The site posed a problem of mixed chemistry. Its helices carried aromatic and aliphatic side chains among acids and bases, and the neighbouring loops, rich in glycine and proline, offered exposed backbone. A binder had to cover the nonpolar surface without stranding polar groups away from water. The target was a phage tail assembly chaperone from Gemmata, possibly a single domain of it, and the binder was a nanobody.

Target sequence: MTKEDLIAALKKKPITVTVGDVEVFVKPLTVAEKEKFAAWRKDNPGPIGVVGRLLAASLCDESGALLFAGPEEVADLDGALAEQVWDRVIEISGMGADPKKASSPSGQA

Starting nanobody: QVQLQESGGGLVQAGGSLRLSCAASGSDGSILWMGWYRQAPGKQREFVAISDFVTPNYAGSVKGRFTISRDNAKNTVYLQMNSLEPEDTAVYYCNVFASFREYWGQGTQVTVSA

Every structure and binding outcome here came from computational prediction, and none was measured. Residues are numbered sequentially along each chain, not by an antibody scheme. All edits were to the binder, and each round was compared with the template, the best design up to that point.

In the starting model, the binder's CDR1 set L32 against target L54 and W86, and W33 against target R41, G46, P47 and V50. CDR2 supplied a salt bridge from D52 to target R41, with F53 and V54 beside target F37. In CDR3, F97 and F100 flanked target V51.

Round 1 was F97H. Carrying it, the binder was predicted to attach less firmly. The CDR3 phenylalanine had rested on target P47 and V51, both nonpolar. Histidine keeps a flat ring but is smaller and has nitrogens that need hydrogen-bond partners, which probably suited this patch poorly. The variant could not be placed reliably, so its contacts were unknown.

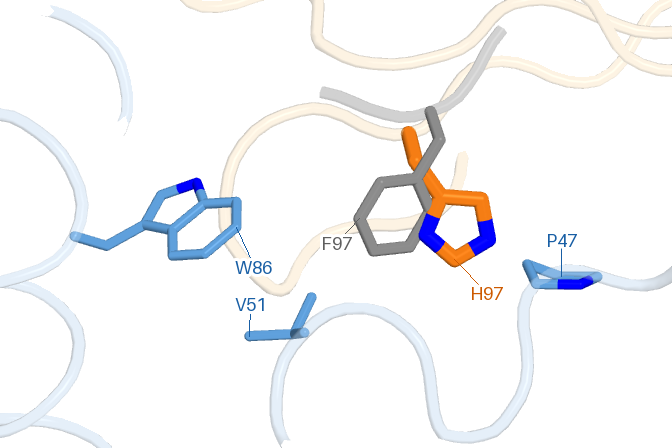
F97H beside target P47, V51 and W86, with the old side chain in gray, the new one in orange and target residues in blue. Dashes in these pictures mark polar contacts in a single prediction; only those that persist from model to model count as bonds in the text.

Round 2 tried D52Q, which in the modelled complex seemed a weaker binder. The CDR2 aspartate had formed the salt bridge with target R41. Glutamine can hydrogen-bond but carries no charge, so the loss of that attraction was the likely cause, although no trustworthy pose emerged to confirm it.

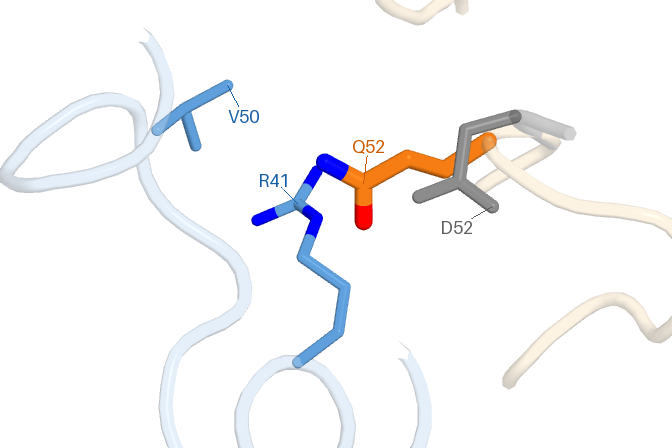
D52Q, laid onto the template's pose, with target R41 and V50.

In round 3, G29V pushed predicted binding downward. The glycine, in CDR1, had only grazed target P99, and the valine variant's position on the target was uncertain. Glycine permits backbone angles that a branched residue resists, so its value may have lain in the shape of the loop.

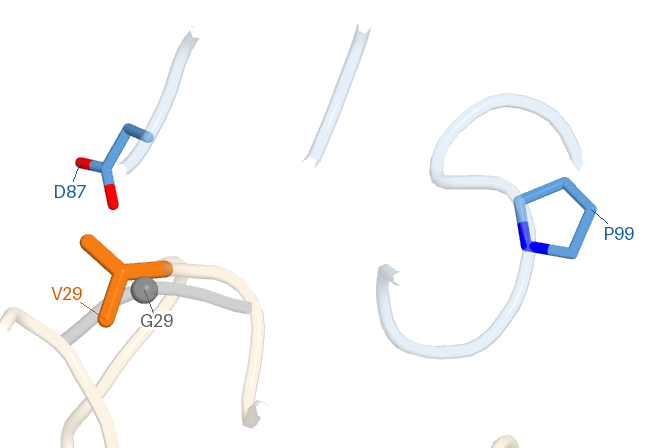
G29V with target D87 and P99.

Round 4, F53P, left the binder likely looser than the template. The CDR2 phenylalanine had lain against target F37, L54 and M95. Proline has little of that reach and also constrains the backbone. Either could have mattered, and the model settled on no dependable arrangement that might distinguish them.

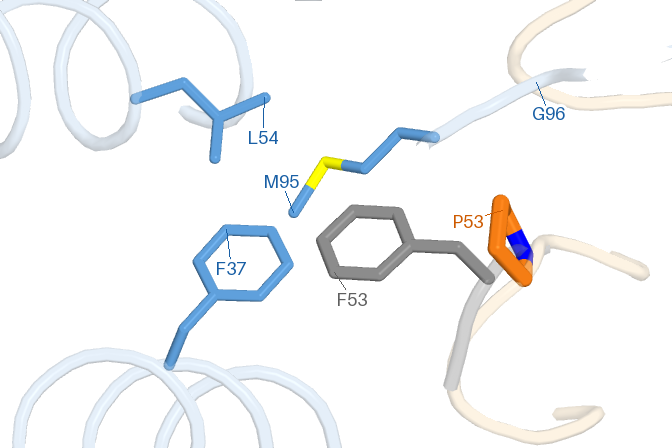
F53P with target F37, L54, M95 and G96.

The L32F variant of round 5 showed improved predicted binding. The leucine had touched target L54 and W86. Phenylalanine kept both and reached V50, I90 and M95 as well, suggesting a hydrophobic pocket that leucine had underfilled. Nearby, binder S30 gained a hydrogen bond to target E91, while binder W33 lost touch with target G46. L32F entered the template.

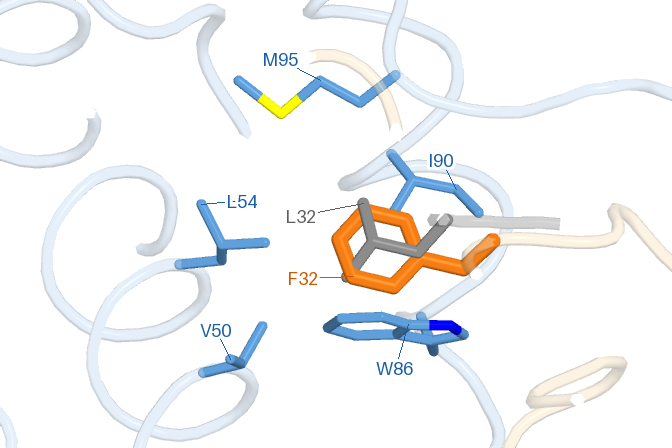
L32F among target V50, L54, W86, I90 and M95.

When G29I was introduced in round 6, the complex was predicted to be far weaker. The glycine had made only glancing contact with target D87 and P99, and isoleucine, like valine, yielded no credible pose. Both results fitted a position with little room or little tolerance for a branched side chain. The template kept its glycine.

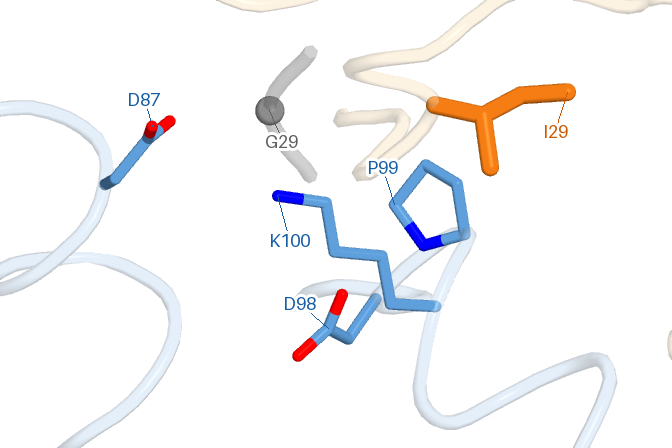
G29I, laid onto the template's pose, with target D87, D98, P99 and K100.

With F53D in round 7, the binder was expected to hold less firmly. In this template the ring contacted target F37 and M95. Aspartate stayed near M95 and met G96, hydrogen-bonding to its backbone, but gave up F37. The new bond apparently did not repay the loss of aromatic contact and the cost of putting a charge beside nonpolar surface.

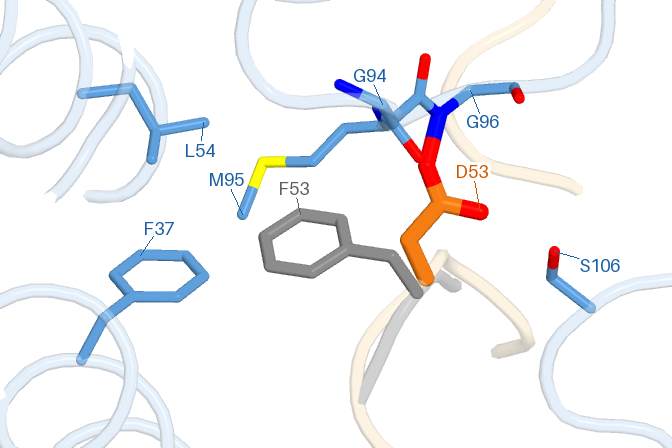
F53D with target F37, L54, G94, M95 and G96.

Round 8 tested F100L, modelled as seemingly no different in binding. At this CDR3 position, leucine met the same target residues as phenylalanine: V51, A82, E83 and W86. Contacts appeared elsewhere, including a backbone hydrogen bond from binder S30 to target D87, without a net benefit. The position seemed not to require an aromatic ring. The edit was not kept.

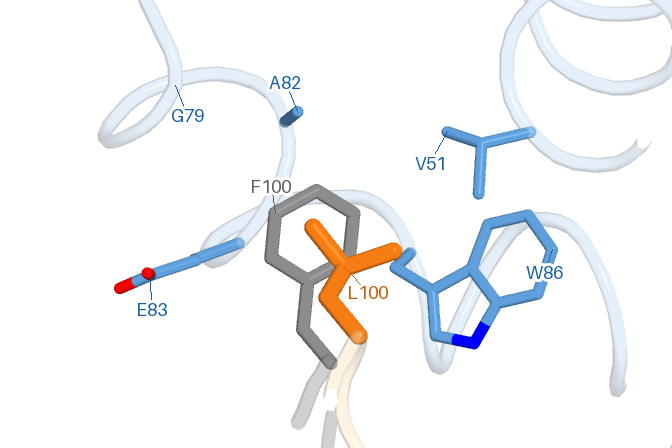
F100L with target V51, G79, A82, E83 and W86.

S27A, in round 9, moved predicted binding essentially nowhere. Serine and alanine both sat against target P99, which suggested that the hydroxyl at this CDR1 position contributed little. The template stayed as it was.

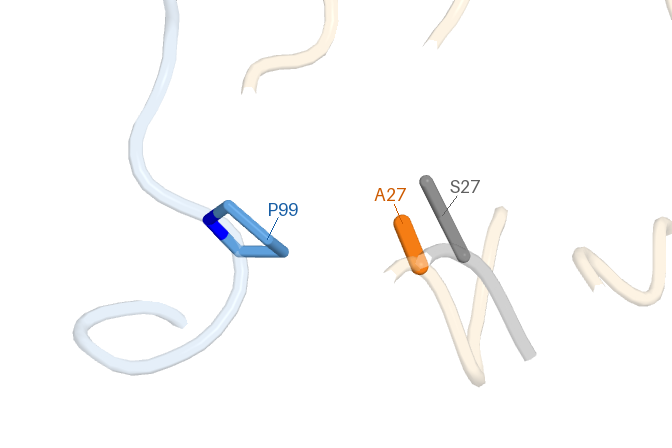
S27A beside target P99.

Round 10 combined S30L+F100M, and the binder was likely far tighter than the template. Serine 30 had touched target I90 and hydrogen-bonded to E91. Leucine gave up that bond but lay along target D87, I90, E91 and the G96, A97, D98 stretch of loop, with a backbone hydrogen bond to D87. Methionine 100 kept the partners that phenylalanine had. Binder F32, W33 and F53 also gained contact with target F37, R41 and G96, respectively.

The leucine appeared to fill a space between helix and loop, where even charged residues offer nonpolar stems. That made it a plausible source of the gain, but neither edit was tested alone, so the credit belonged to the pair. Both were carried forward.

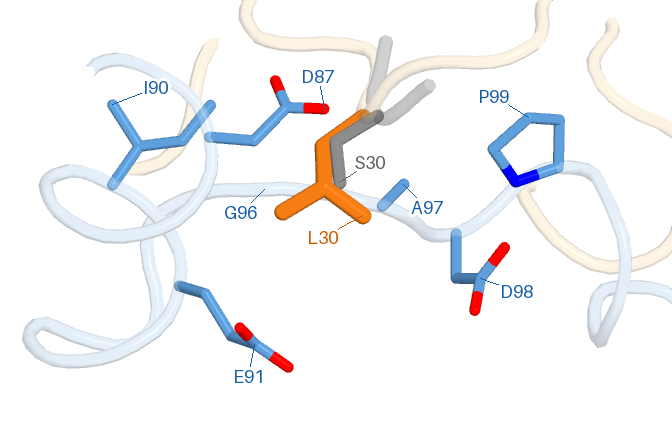
S30L with target D87, I90, E91, G96, A97 and D98.

In round 11, V54E showed improved binding in the prediction. The CDR2 valine had touched target F37, A38 and R41, whereas glutamate touched only A38. Binder F53 shifted from target G96 and A97 toward F37 and A38, and binder R101 gained a salt bridge with target E83. The glutamate formed no salt bridge itself, so its own contacts did not explain the result. The shift of F53, or an acid's general attraction to a basic helix, may have helped. V54E joined the template.

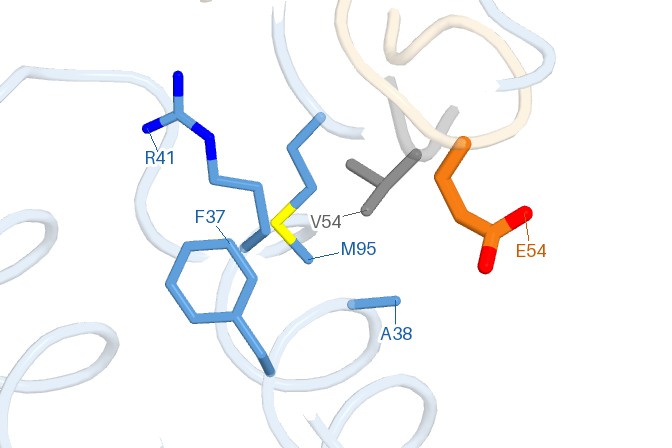
V54E with target F37, A38, R41 and M95.

Once I31F was introduced in round 12, the computed complex was much weaker. The backbone hydrogen bond between this CDR1 residue and target A97 survived, and the ring added contact with target P99. However, binder S27 lost P99, binder N75 lost its hydrogen bond to the P99 backbone, and binder N57 left target K42. The larger side chain may have won its contact by displacing others.

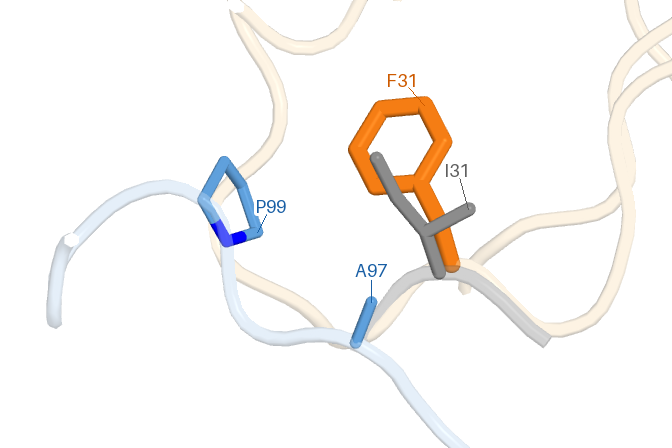
I31F with target A97 and P99.

Carrying S27D+L30A in round 13, the binder was predicted to attach far less firmly. Aspartate 27 lost target P99 and found no lasting partner. Alanine 30 retained only target G96 from the leucine's broad footprint. Binder F32, W33 and F53 also lost target F37, R41 and A38, respectively. Emptying the space between helix and loop was a reasonable explanation, though the aspartate's share could not be separated.

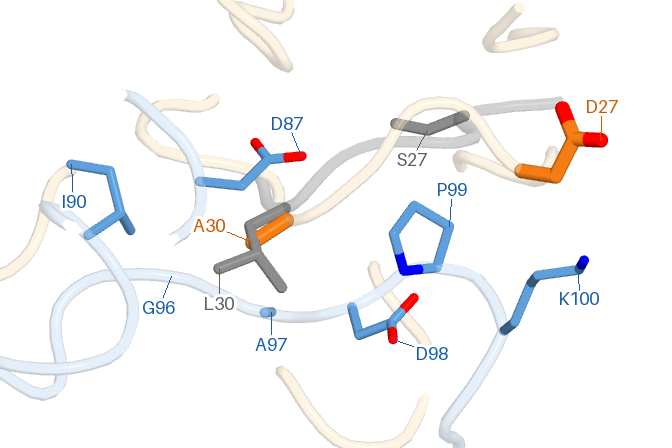
S27D+L30A with target D87, I90 and the loop from G96 to K100.

Round 14 repeated F53D on the newer template, and the modelled variant seemed a far weaker binder. Aspartate again kept target M95 and hydrogen-bonded to the G96 backbone, this time surrendering both F37 and A38. Binder L30, F32 and W33 each lost contact too. The penalty exceeded that of round 7, perhaps because the ring now supported a more interlocked set of neighbours.

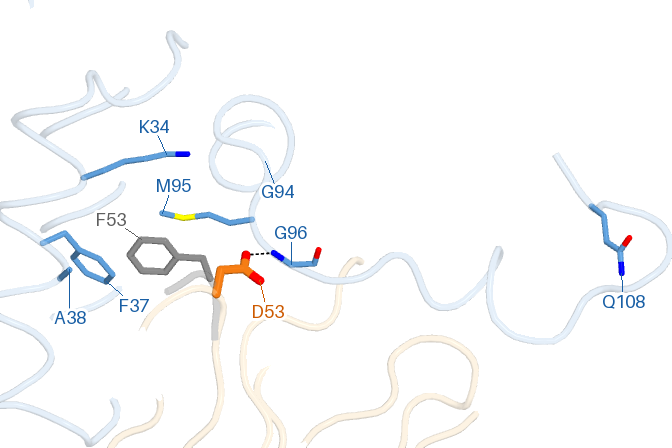
F53D with target K34, F37, A38, M95 and G96.

In round 15, L30Y+E102S drove predicted binding sharply downward. Tyrosine 30 preserved most of the leucine's contacts and added a hydrogen bond to target D98. In CDR3, serine 102 no longer reached target P47 as glutamate had. Binder W33 lost target R41, F53 lost target A38, and N75 lost its bond to target P99. An oversized ring, the missing P47 contact or both could have been responsible.

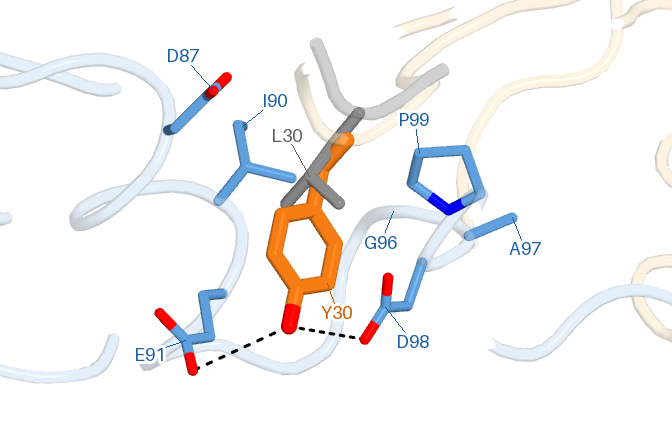
L30Y with target D87, I90, E91, G96, A97 and D98.

Round 16, D28W+L30H, gave a binder likely looser than the template. The CDR1 aspartate had formed a salt bridge with target K100, and tryptophan made no consistent contact in its place. Histidine 30 covered much of the leucine's surface with a more polar side chain. Binder S27 and N75 parted from target P99, and binder N57 from target K42. The lost charge pair and the added polarity were both plausible costs, and neither was isolated.

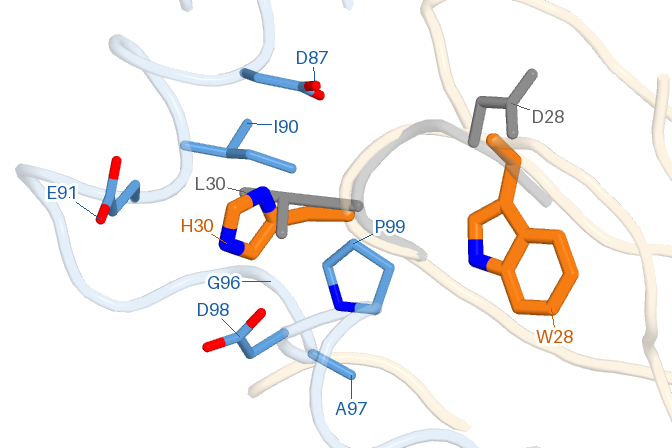
D28W+L30H with target D87, I90, E91 and the loop from G96 to P99.

The D52E variant of round 17 showed stronger predicted binding. Glutamate kept the salt bridge with target R41, and binder F53 gained contact with target K34. The extra methylene may have let the charges pair while CDR2 settled more comfortably against the helix. Glutamine, of similar length but neutral, had fared worse on an earlier template, so the added reach seemed useful only with the charge. D52E was carried forward.

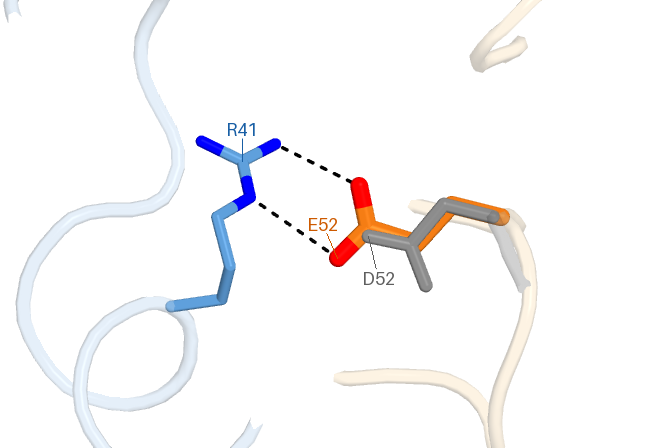
D52E with target R41.

When F32W was introduced in round 18, the complex was predicted to be far weaker. Tryptophan touched the same target residues as phenylalanine: F37, V50, L54, W86, I90 and M95. Around it, binder L30 lost target G96, and binder F53 exchanged target K34 for R41. Those small shifts did not fully explain so large a drop. The indole may have overfilled the pocket or buried its NH without a partner.

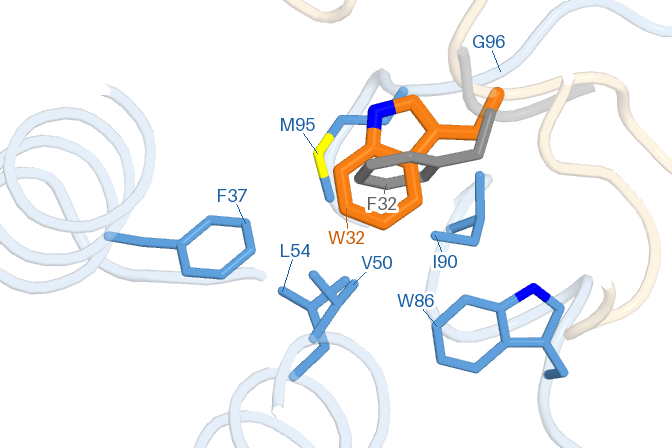
F32W among target F37, V50, L54, W86, I90 and M95.

The best design overall was the template from round 17, carrying S30L+L32F+D52E+V54E+F100M. It was predicted to bind far better than the starting nanobody, and its interface was modelled with confidence.

Final nanobody: QVQLQESGGGLVQAGGSLRLSCAASGSDGLIFWMGWYRQAPGKQREFVAISEFETPNYAGSVKGRFTISRDNAKNTVYLQMNSLEPEDTAVYYCNVFASMREYWGQGTQVTVSA

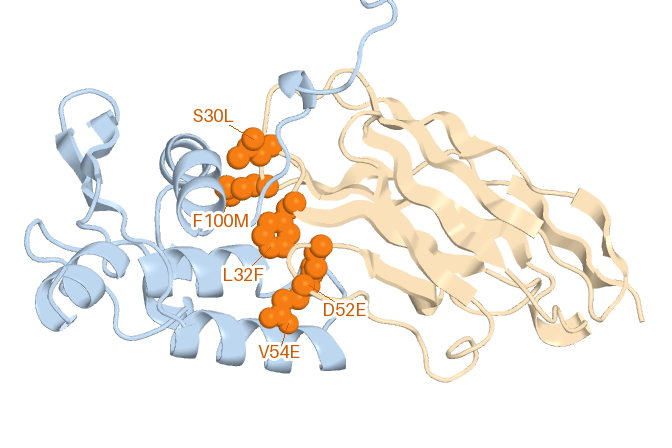
The whole final complex, with the target in pale blue, the binder in pale orange and the side chains that differ from the start as orange spheres.

For this target, the predictions favored a closely fitted hydrophobic centre. Binder position 32 did best with phenylalanine in the pocket around target L54 and W86, where leucine seemed too small and tryptophan too large. Position 53 favored phenylalanine against target F37 and M95, and position 97 favored it against target P47 and V51. Leucine at 30, between target I90 and the adjacent loop, outperformed serine, alanine, tyrosine and histidine, though always in paired comparisons. Position 100 accommodated phenylalanine, leucine or, alongside S30L, methionine. Binder W33 stayed on target P47 and V50 but was never varied.

Around that centre, the predictions favored an acid at binder 52 facing target R41, preferably glutamate, and another glutamate at 54. The best model also held a salt bridge from binder R101 to target E83 and backbone hydrogen bonds from binder L30 and I31 to target D87 and A97. The changes to avoid were branched residues in place of binder G29, phenylalanine at 31, proline or aspartate at 53, histidine at 97 and loss of the charge at 52. Removing the binder's acids at 28 and 102 was also suspect, though neither was tested alone. An added hydrogen bond or a larger ring was not enough to improve predicted binding when neighbouring contacts were lost with it.